Side-chain changes in a minibinder designed against a bacterial flavin reductase

The target was a bacterial flavin reductase, or possibly one domain of it, and the binder was a 69-residue minibinder.

Target sequence: MGCFATGITIVTAIDGQGVPVGLTANSFTSVSLDPPLLLVCIANGAGTAPVLRSAERFGVNVLQIGQQPASNRFAGKGEDRFAATAWAPGETGVPLLDGSLVSFECTRHAVHEAGDHFILVGNVVRAQFEPRRDPLLYFRGKYRRLHFA

Starting binder sequence: DPSHTITIDLRNDGRLAFLALLMFLFFQYGLPDAHDFFRSALAGLSPEEREEFFRHFREFMRRRFEEDQ

The two are predicted to dock like this:
Amino acid sequence: MGCFATGITIVTAIDGQGVPVGLTANSFTSVSLDPPLLLVCIANGAGTAPVLRSAERFGVNVLQIGQQPASNRFAGKGEDRFAATAWAPGETGVPLLDGSLVSFECTRHAVHEAGDHFILVGNVVRAQFEPRRDPLLYFRGKYRRLHFA
Amino acid sequence: DPSHTITIDLRNDGRLAFLALLMFLFFQYGLPDAHDFFRSALAGLSPEEREEFFRHFREFMRRRFEEDQ
Repeated sequence: MGCFATGITIVTAIDGQGVPVGLTANSFTSVSLDPPLLLVCIANGAGTAPVLRSAERFGVNVLQIGQQPASNRFAGKGEDRFAATAWAPGETGVPLLDGSLVSFECTRHAVHEAGDHFILVGNVVRAQFEPRRDPLLYFRGKYRRLHFA
Repeated sequence: DPSHTITIDLRNDGRLAFLALLMFLFFQYGLPDAHDFFRSALAGLSPEEREEFFRHFREFMRRRFEEDQ
């Protein structure tokens, strides 16, 4: 178990003033096919946590290898990291990060408190997938990429 | 290159394409780990649904590994 690499996501939303917010999180988890549900875990101590906890719609952007700088920017404090990151609103209006491996657009299904995190469950309404991208991975405290040789 | 981008719309009955995407991510990259989810979901598919699922999965593989035109 201790040798598995994990994926990295950035969870995005629009706040009550129309401003994009986002936060680097661990990989997502598949929950259900019908309805199509996924979850992500959000640290309660993150500055964007209150917005994500109450957001009616949110994006889950699974990062590709070239998005390590975005992963670092959205793991830090502050809500203005979108200035340095290419993004566009999806069909639902949620921010989607350009060129991500997968971007999911979700409506809020549920929030569950879980210690120092909350579980944000989303009903997936749309996905955009870049099959030629390789995932950004995190392993033993370092960013990694897959090697296919 | 936008010609390789795949869009799945769950409001237009994209459920099997979504399952194919999740299975592709899992088998190609190990993301996310959900063995029980996949076993249960696959077991519930009709023969027609399984065929649709595999059509999507093959298309994802094609776009991943094949050259344009």

The site on the target comprised a strand running from V124 to E130, the loop that follows it from P131 to L136, and a largely nonpolar surface including F28, L33, P36, L101, V102 and F104. The binder laid its own strand alongside the target's, set its first helix across the nonpolar surface, and reached the loop with its third helix. All structures and outcomes described here reflect a computational prediction of the interface, and none was measured in a laboratory. Each trial changed the running best, initially the starting design, and was compared with it.

Trial 1 made H4R, L21V, Y29R and F60D, giving what was likely a far poorer binder than the running best. No reliable placement on the target emerged. Previously, the binder's L21 and F60 had both rested against target F129, and its Y29 had lain among target L101, P135, L146 and F148. Shrinking or charging these side chains plausibly disrupted nonpolar packing, although no single change could be blamed.

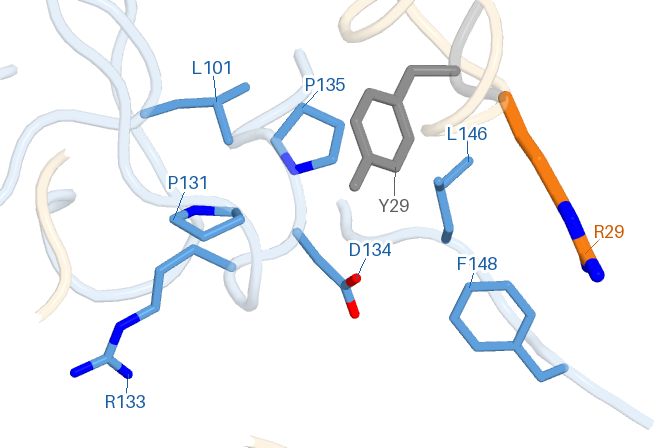
Y29R near target L101, R133, P135, L146 and F148, with the old side chain gray, the new one orange and target residues blue. Here and below, any dashes link polar atoms that lie close in one sampled model; only those that persist from model to model count as bonds in the text.

In trial 2, the H4Q variant was expected to bind on par with the running best. Glutamine in the binder's N-terminal loop still leaned on target R132 but lacked the histidine's hydrogen bond to it, suggesting that this bond contributed little. The starting design was retained.

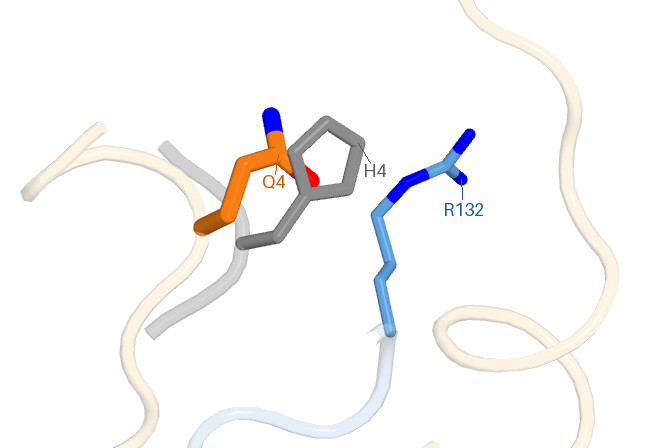
H4Q beside target R132.

With I6V, R15Y, P32V and F37L in trial 3, engagement with the target likely remained steady. The binder's V6 kept the backbone pairing with target F129, while its Y15 and V32 met the same partners as their predecessors. Its L37 reached only target L33, where phenylalanine had also covered S30 to S32. That broader coverage seemed dispensable, and the set was not adopted.

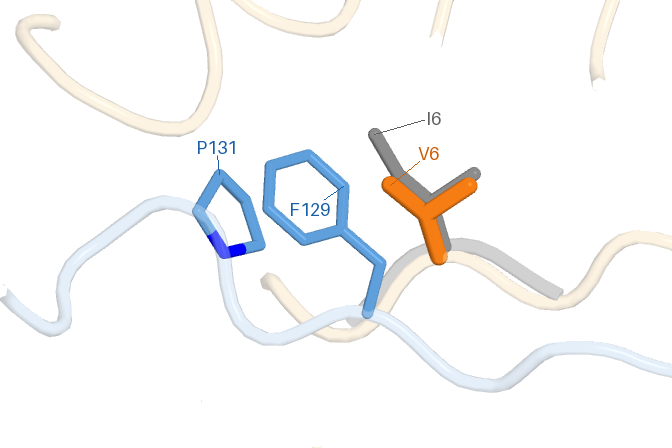
I6V beside target F129 and P131.

Trial 4 swapped in I6L, T7A, R11Y and Y29D, and the binder was predicted to end up weaker. Its L6 preserved the old contacts, but A7 only grazed target R126, and Y11 could not replace the arginine's salt bridge to target E91. Of the tyrosine's partners on the target, D29 retained only P135. A short, charged side chain probably suited this nonpolar pocket poorly, though the other losses may have shared responsibility.

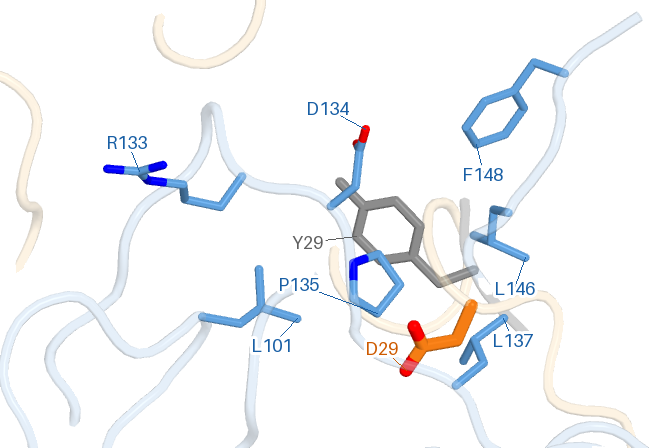
Y29D near target L101, R133, P135, L146 and F148.

Trial 5 placed I8T in the binder's strand, yielding a likely poorer binder than the running best. The backbone hydrogen bond to target A127 survived, although binder R63 lost its backbone bond to target R132. The local contacts did not explain the result. Threonine is smaller and more polar than isoleucine, so the position may have needed hydrophobic bulk.

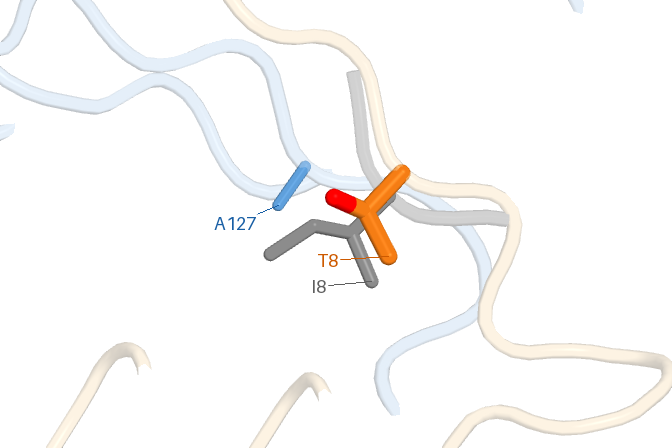
I8T beside target A127.

In trial 6, the Y29F variant was expected to show stronger binding than the running best. Removing the hydroxyl from this first-helix residue sacrificed a hydrogen bond to the backbone of target R133, yet the ring stayed against target L101, P135, L146 and F148. A hydroxyl must shed water to enter such a pocket, and its bond may not have repaid that cost. Y29F was carried forward.

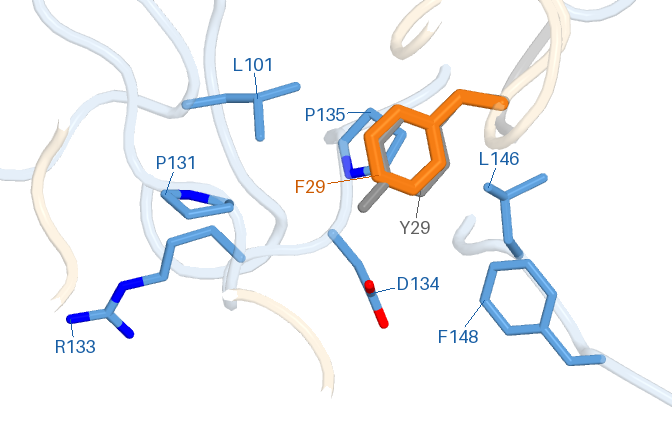
Y29F near target L101, R133, P135, L146 and F148.

With L10I, R11H, L21K and F24Y in trial 7, engagement likely faded sharply, and the binder could not be placed with confidence. Its L21 had been nestled against target V102, F104 and F129, a poor setting for a charged lysine. However, histidine also removed the arginine that paired with target E91, and the other changes altered side chains touching the target's strand, so the cause remained unresolved.

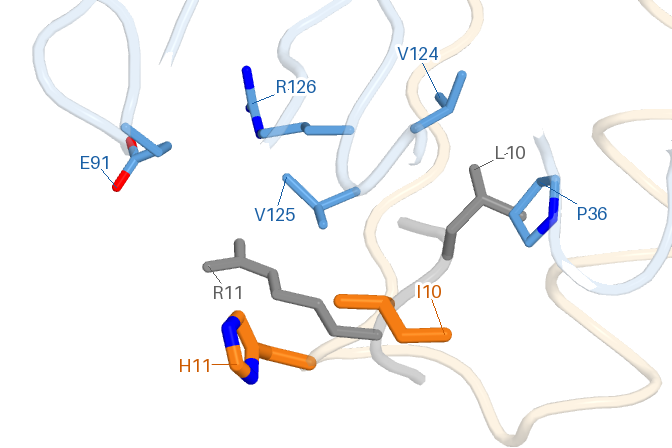
L10I and R11H near target P36, E91, V124, V125 and R126.

Trial 8 swapped in D9W, L22Q, F24M and E66Q, leaving a binder predicted to be weaker. Its W9 removed a like-charge pairing with target E91 and spread over target V125 and R126, but neighbouring binder R11 lost its salt bridge to E91. The binder's Q22 traded nonpolar contact with target F28 for a hydrogen bond to target S30, while its M24 stayed on target F129 and its Q66 bonded through the backbone to target R132. The new contacts apparently did not offset those lost.

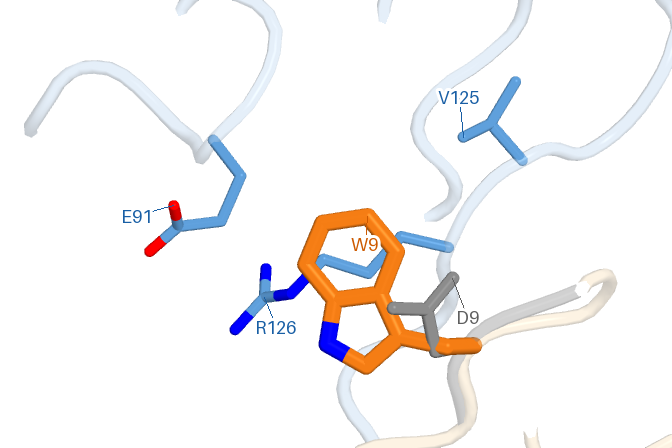
D9W near target E91, V125 and R126.

Trial 9 combined H4Y, T7I, R15A and E66A, producing a binder likely on par with the running best. Its Y4 and A66 both contacted target R132, and its I7 added target Q128 to the existing contact with R126. Alanine at binder position 15 gave up target L33 and D34, so either the arginine mattered little or its loss was compensated. The changes were set aside.

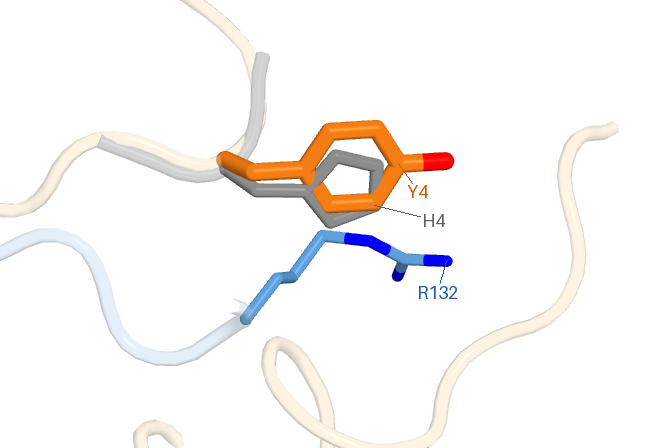
H4Y beside target R132.

In trial 10, the variant with H4Y alone was expected to bind about as well as the running best. Like histidine, tyrosine offered a flat ring and a polar group, and it both lay against target R132 and hydrogen-bonded to it. The Y29F design remained the running best.

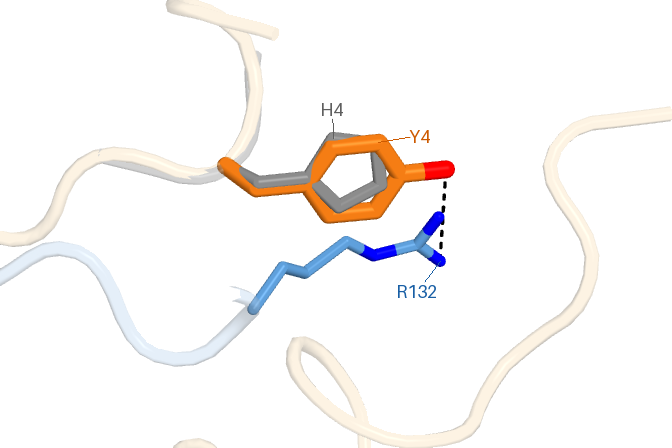
H4Y next to target R132.

With I8L, L22M, P32G and E66A in trial 11, engagement likely faded. The binder's L8 kept its backbone bond to target A127, its A66 bonded to target R132, and its longer M22 reached target S30 and F104 as well as F28. Its G32, however, lost the proline's contact with F28, and its F29 slipped off target L101. Glycine may have loosened the start of the binder's second helix, but it was not tested alone.

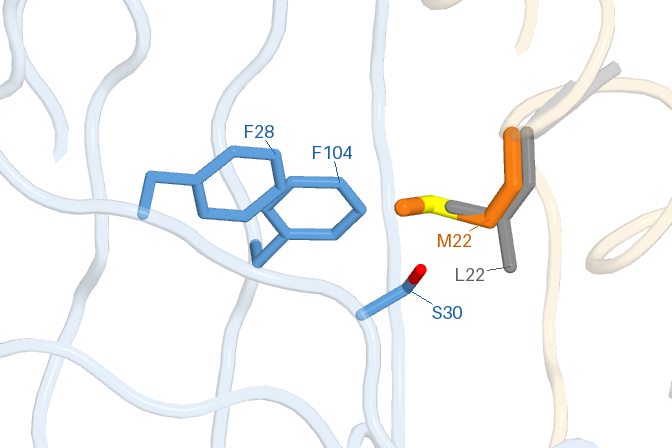
L22M near target F28, S30 and F104.

Trial 12 swapped in H4Y, I8L, Q28L and R63K, and the binder was predicted to end up stronger. Its L8 now touched target F129 while keeping the backbone bond to A127. In the first helix, L28 settled against target P135, whereas glutamine had only brushed target L146 and F148. The binder's K63 stayed on target P131 and gained a backbone bond to R132, and its Y4 preserved the histidine's contacts. Added nonpolar contact was a plausible explanation, but only H4Y had been tried alone, with no evident effect. All four changes were carried forward.

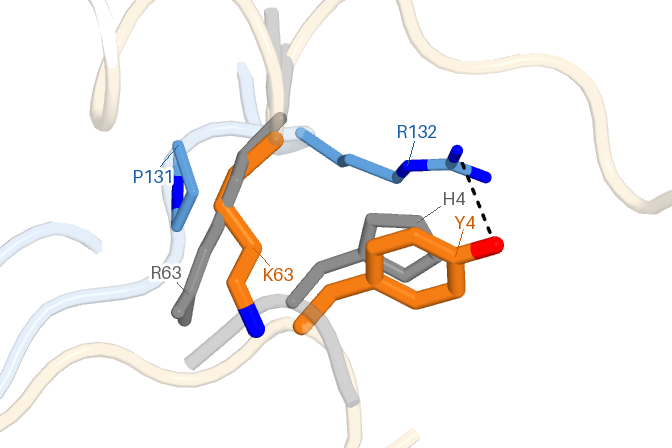
H4Y and R63K beside target P131 and R132.

Trial 13 introduced E66A near the binder's C-terminus, giving a binder likely on par with the running best. The hydrogen bond to target R132 came from the binder's backbone, so alanine made it just as glutamate had. The acidic side chain appeared unnecessary, and the running best stood.

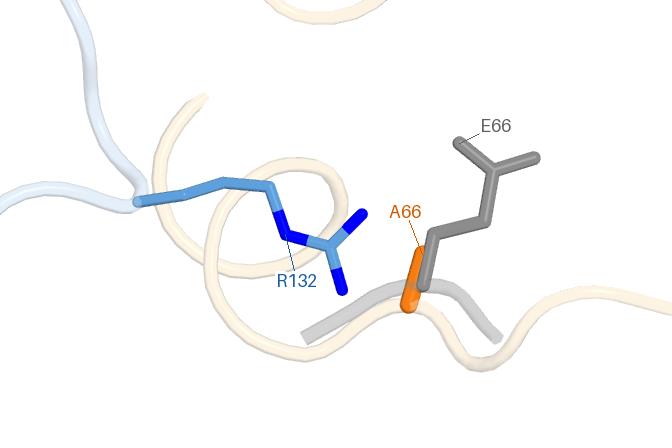
E66A beside target R132.

In trial 14, the variant carrying I6L, L10W, R64M and E66S was expected to bind far more weakly than the running best. No dependable bound arrangement was found. The binder's L10 had fitted against target V124 and V125 at the end of the strand pairing, where tryptophan may have been too bulky. Methionine also lacked the charged group through which binder R64 had engaged target D134 and the backbone of P131 and R133. Neither explanation was tested separately.

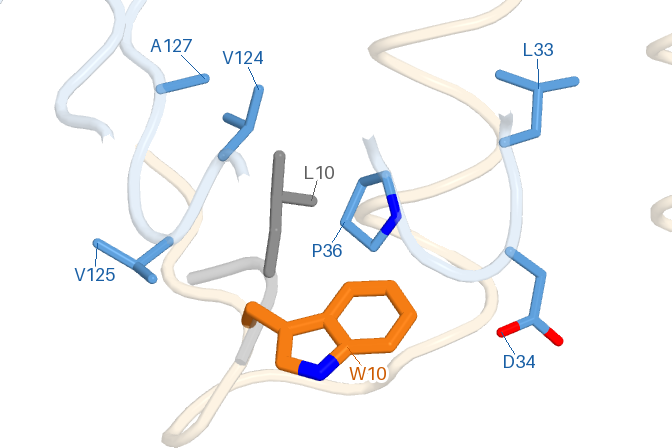
L10W near target L33, P36, V124, V125 and A127.

With T7I in trial 15, engagement likely remained steady. Isoleucine, branched like threonine and similarly suited to a strand, touched target Q128 in addition to R126. The extra contact with these polar residues brought no evident benefit, and the change was not kept.

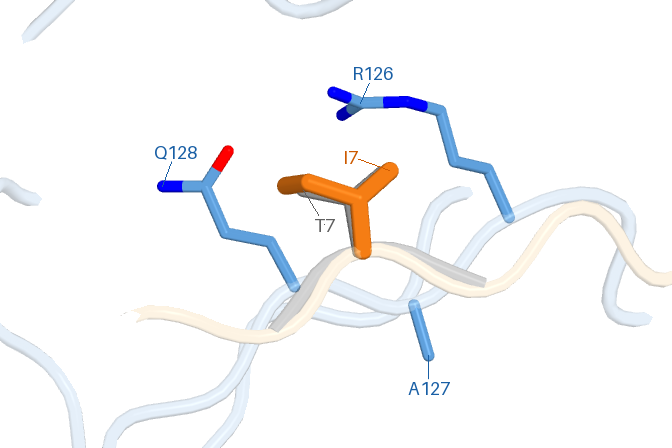
T7I beside target R126, A127 and Q128.

Trial 16 swapped in F65Y, and the binder was predicted to bind much like the running best. Neither ring at this third-helix position made lasting contact with the target, which probably explained why the added hydroxyl went unnoticed. Phenylalanine was retained.

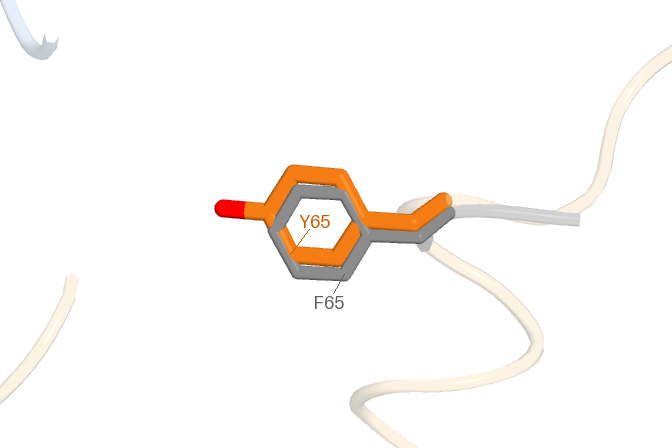
F65Y, with no target residue close enough to be drawn.

Trial 17 made D1N, again giving a binder likely on par with the running best. The change removed a negative charge at the binder's N-terminus, but neither side chain held any steady contact with the target. It was not adopted.

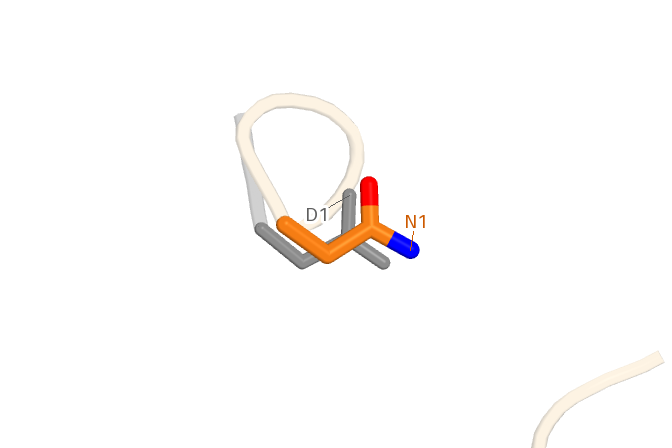
D1N, with no target residue near enough to appear.

In trial 18, the F29V variant was expected to show weaker binding than the running best. The binder's phenylalanine had by then been surrounded by target G7, V62, L101, P135 and L137, whereas valine reached only P135. Nonpolar character alone therefore seemed insufficient, as the pocket apparently also needed a side chain large enough to fill it.

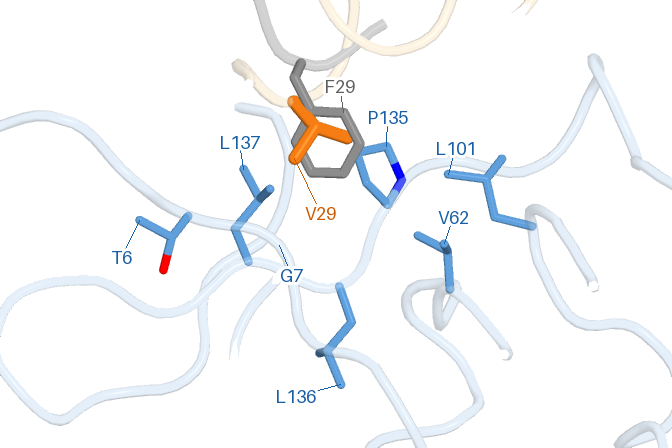
F29V near target G7, V62, L101, P135 and L137.

The best design overall was that of trial 12, which carried H4Y, I8L, Q28L, Y29F and R63K. It was predicted to bind far better than the starting design, with a confidently modelled interface.

Final binder sequence: DPSYTITLDLRNDGRLAFLALLMFLFFLFGLPDAHDFFRSALAGLSPEEREEFFRHFREFMRKRFEEDQ

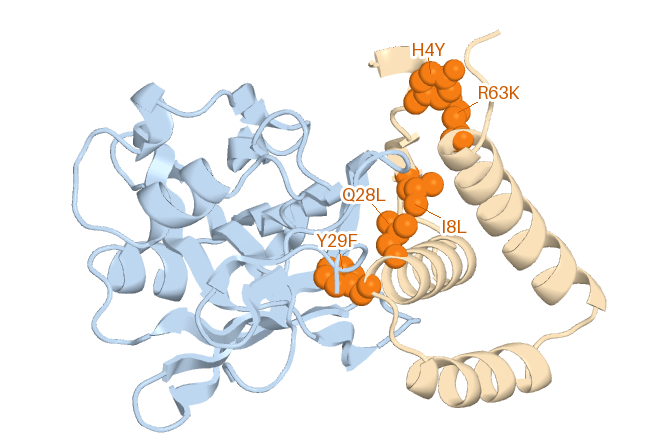
The whole final complex, with the target pale blue, the binder pale orange and side chains that differ from the start shown as orange spheres.

Taken together, the predictions favored a binder whose backbone paired with target F129, A127 and V125 through positions 6, 8 and 10, with leucine or isoleucine rather than threonine at position 8. The clearest preference was at binder position 29, where a large nonpolar ring suited the pocket around target L101 and P135. Phenylalanine outperformed tyrosine and valine there, and charged residues appeared only in poorer designs.

Less direct evidence, drawn from combined changes, favored leucines at binder positions 10, 21, 22 and 28 and phenylalanines at 24 and 60, covering the target's F28, F104, V124, F129 and P135. It also favored keeping binder R11 and R64 opposite target E91 and D134. Binder positions 1, 4, 7, 65 and 66 tolerated the single changes tried but offered no gain. The predictions argued against placing charges on the nonpolar face, shrinking the side chain at position 29 and, more tentatively, crowding position 10.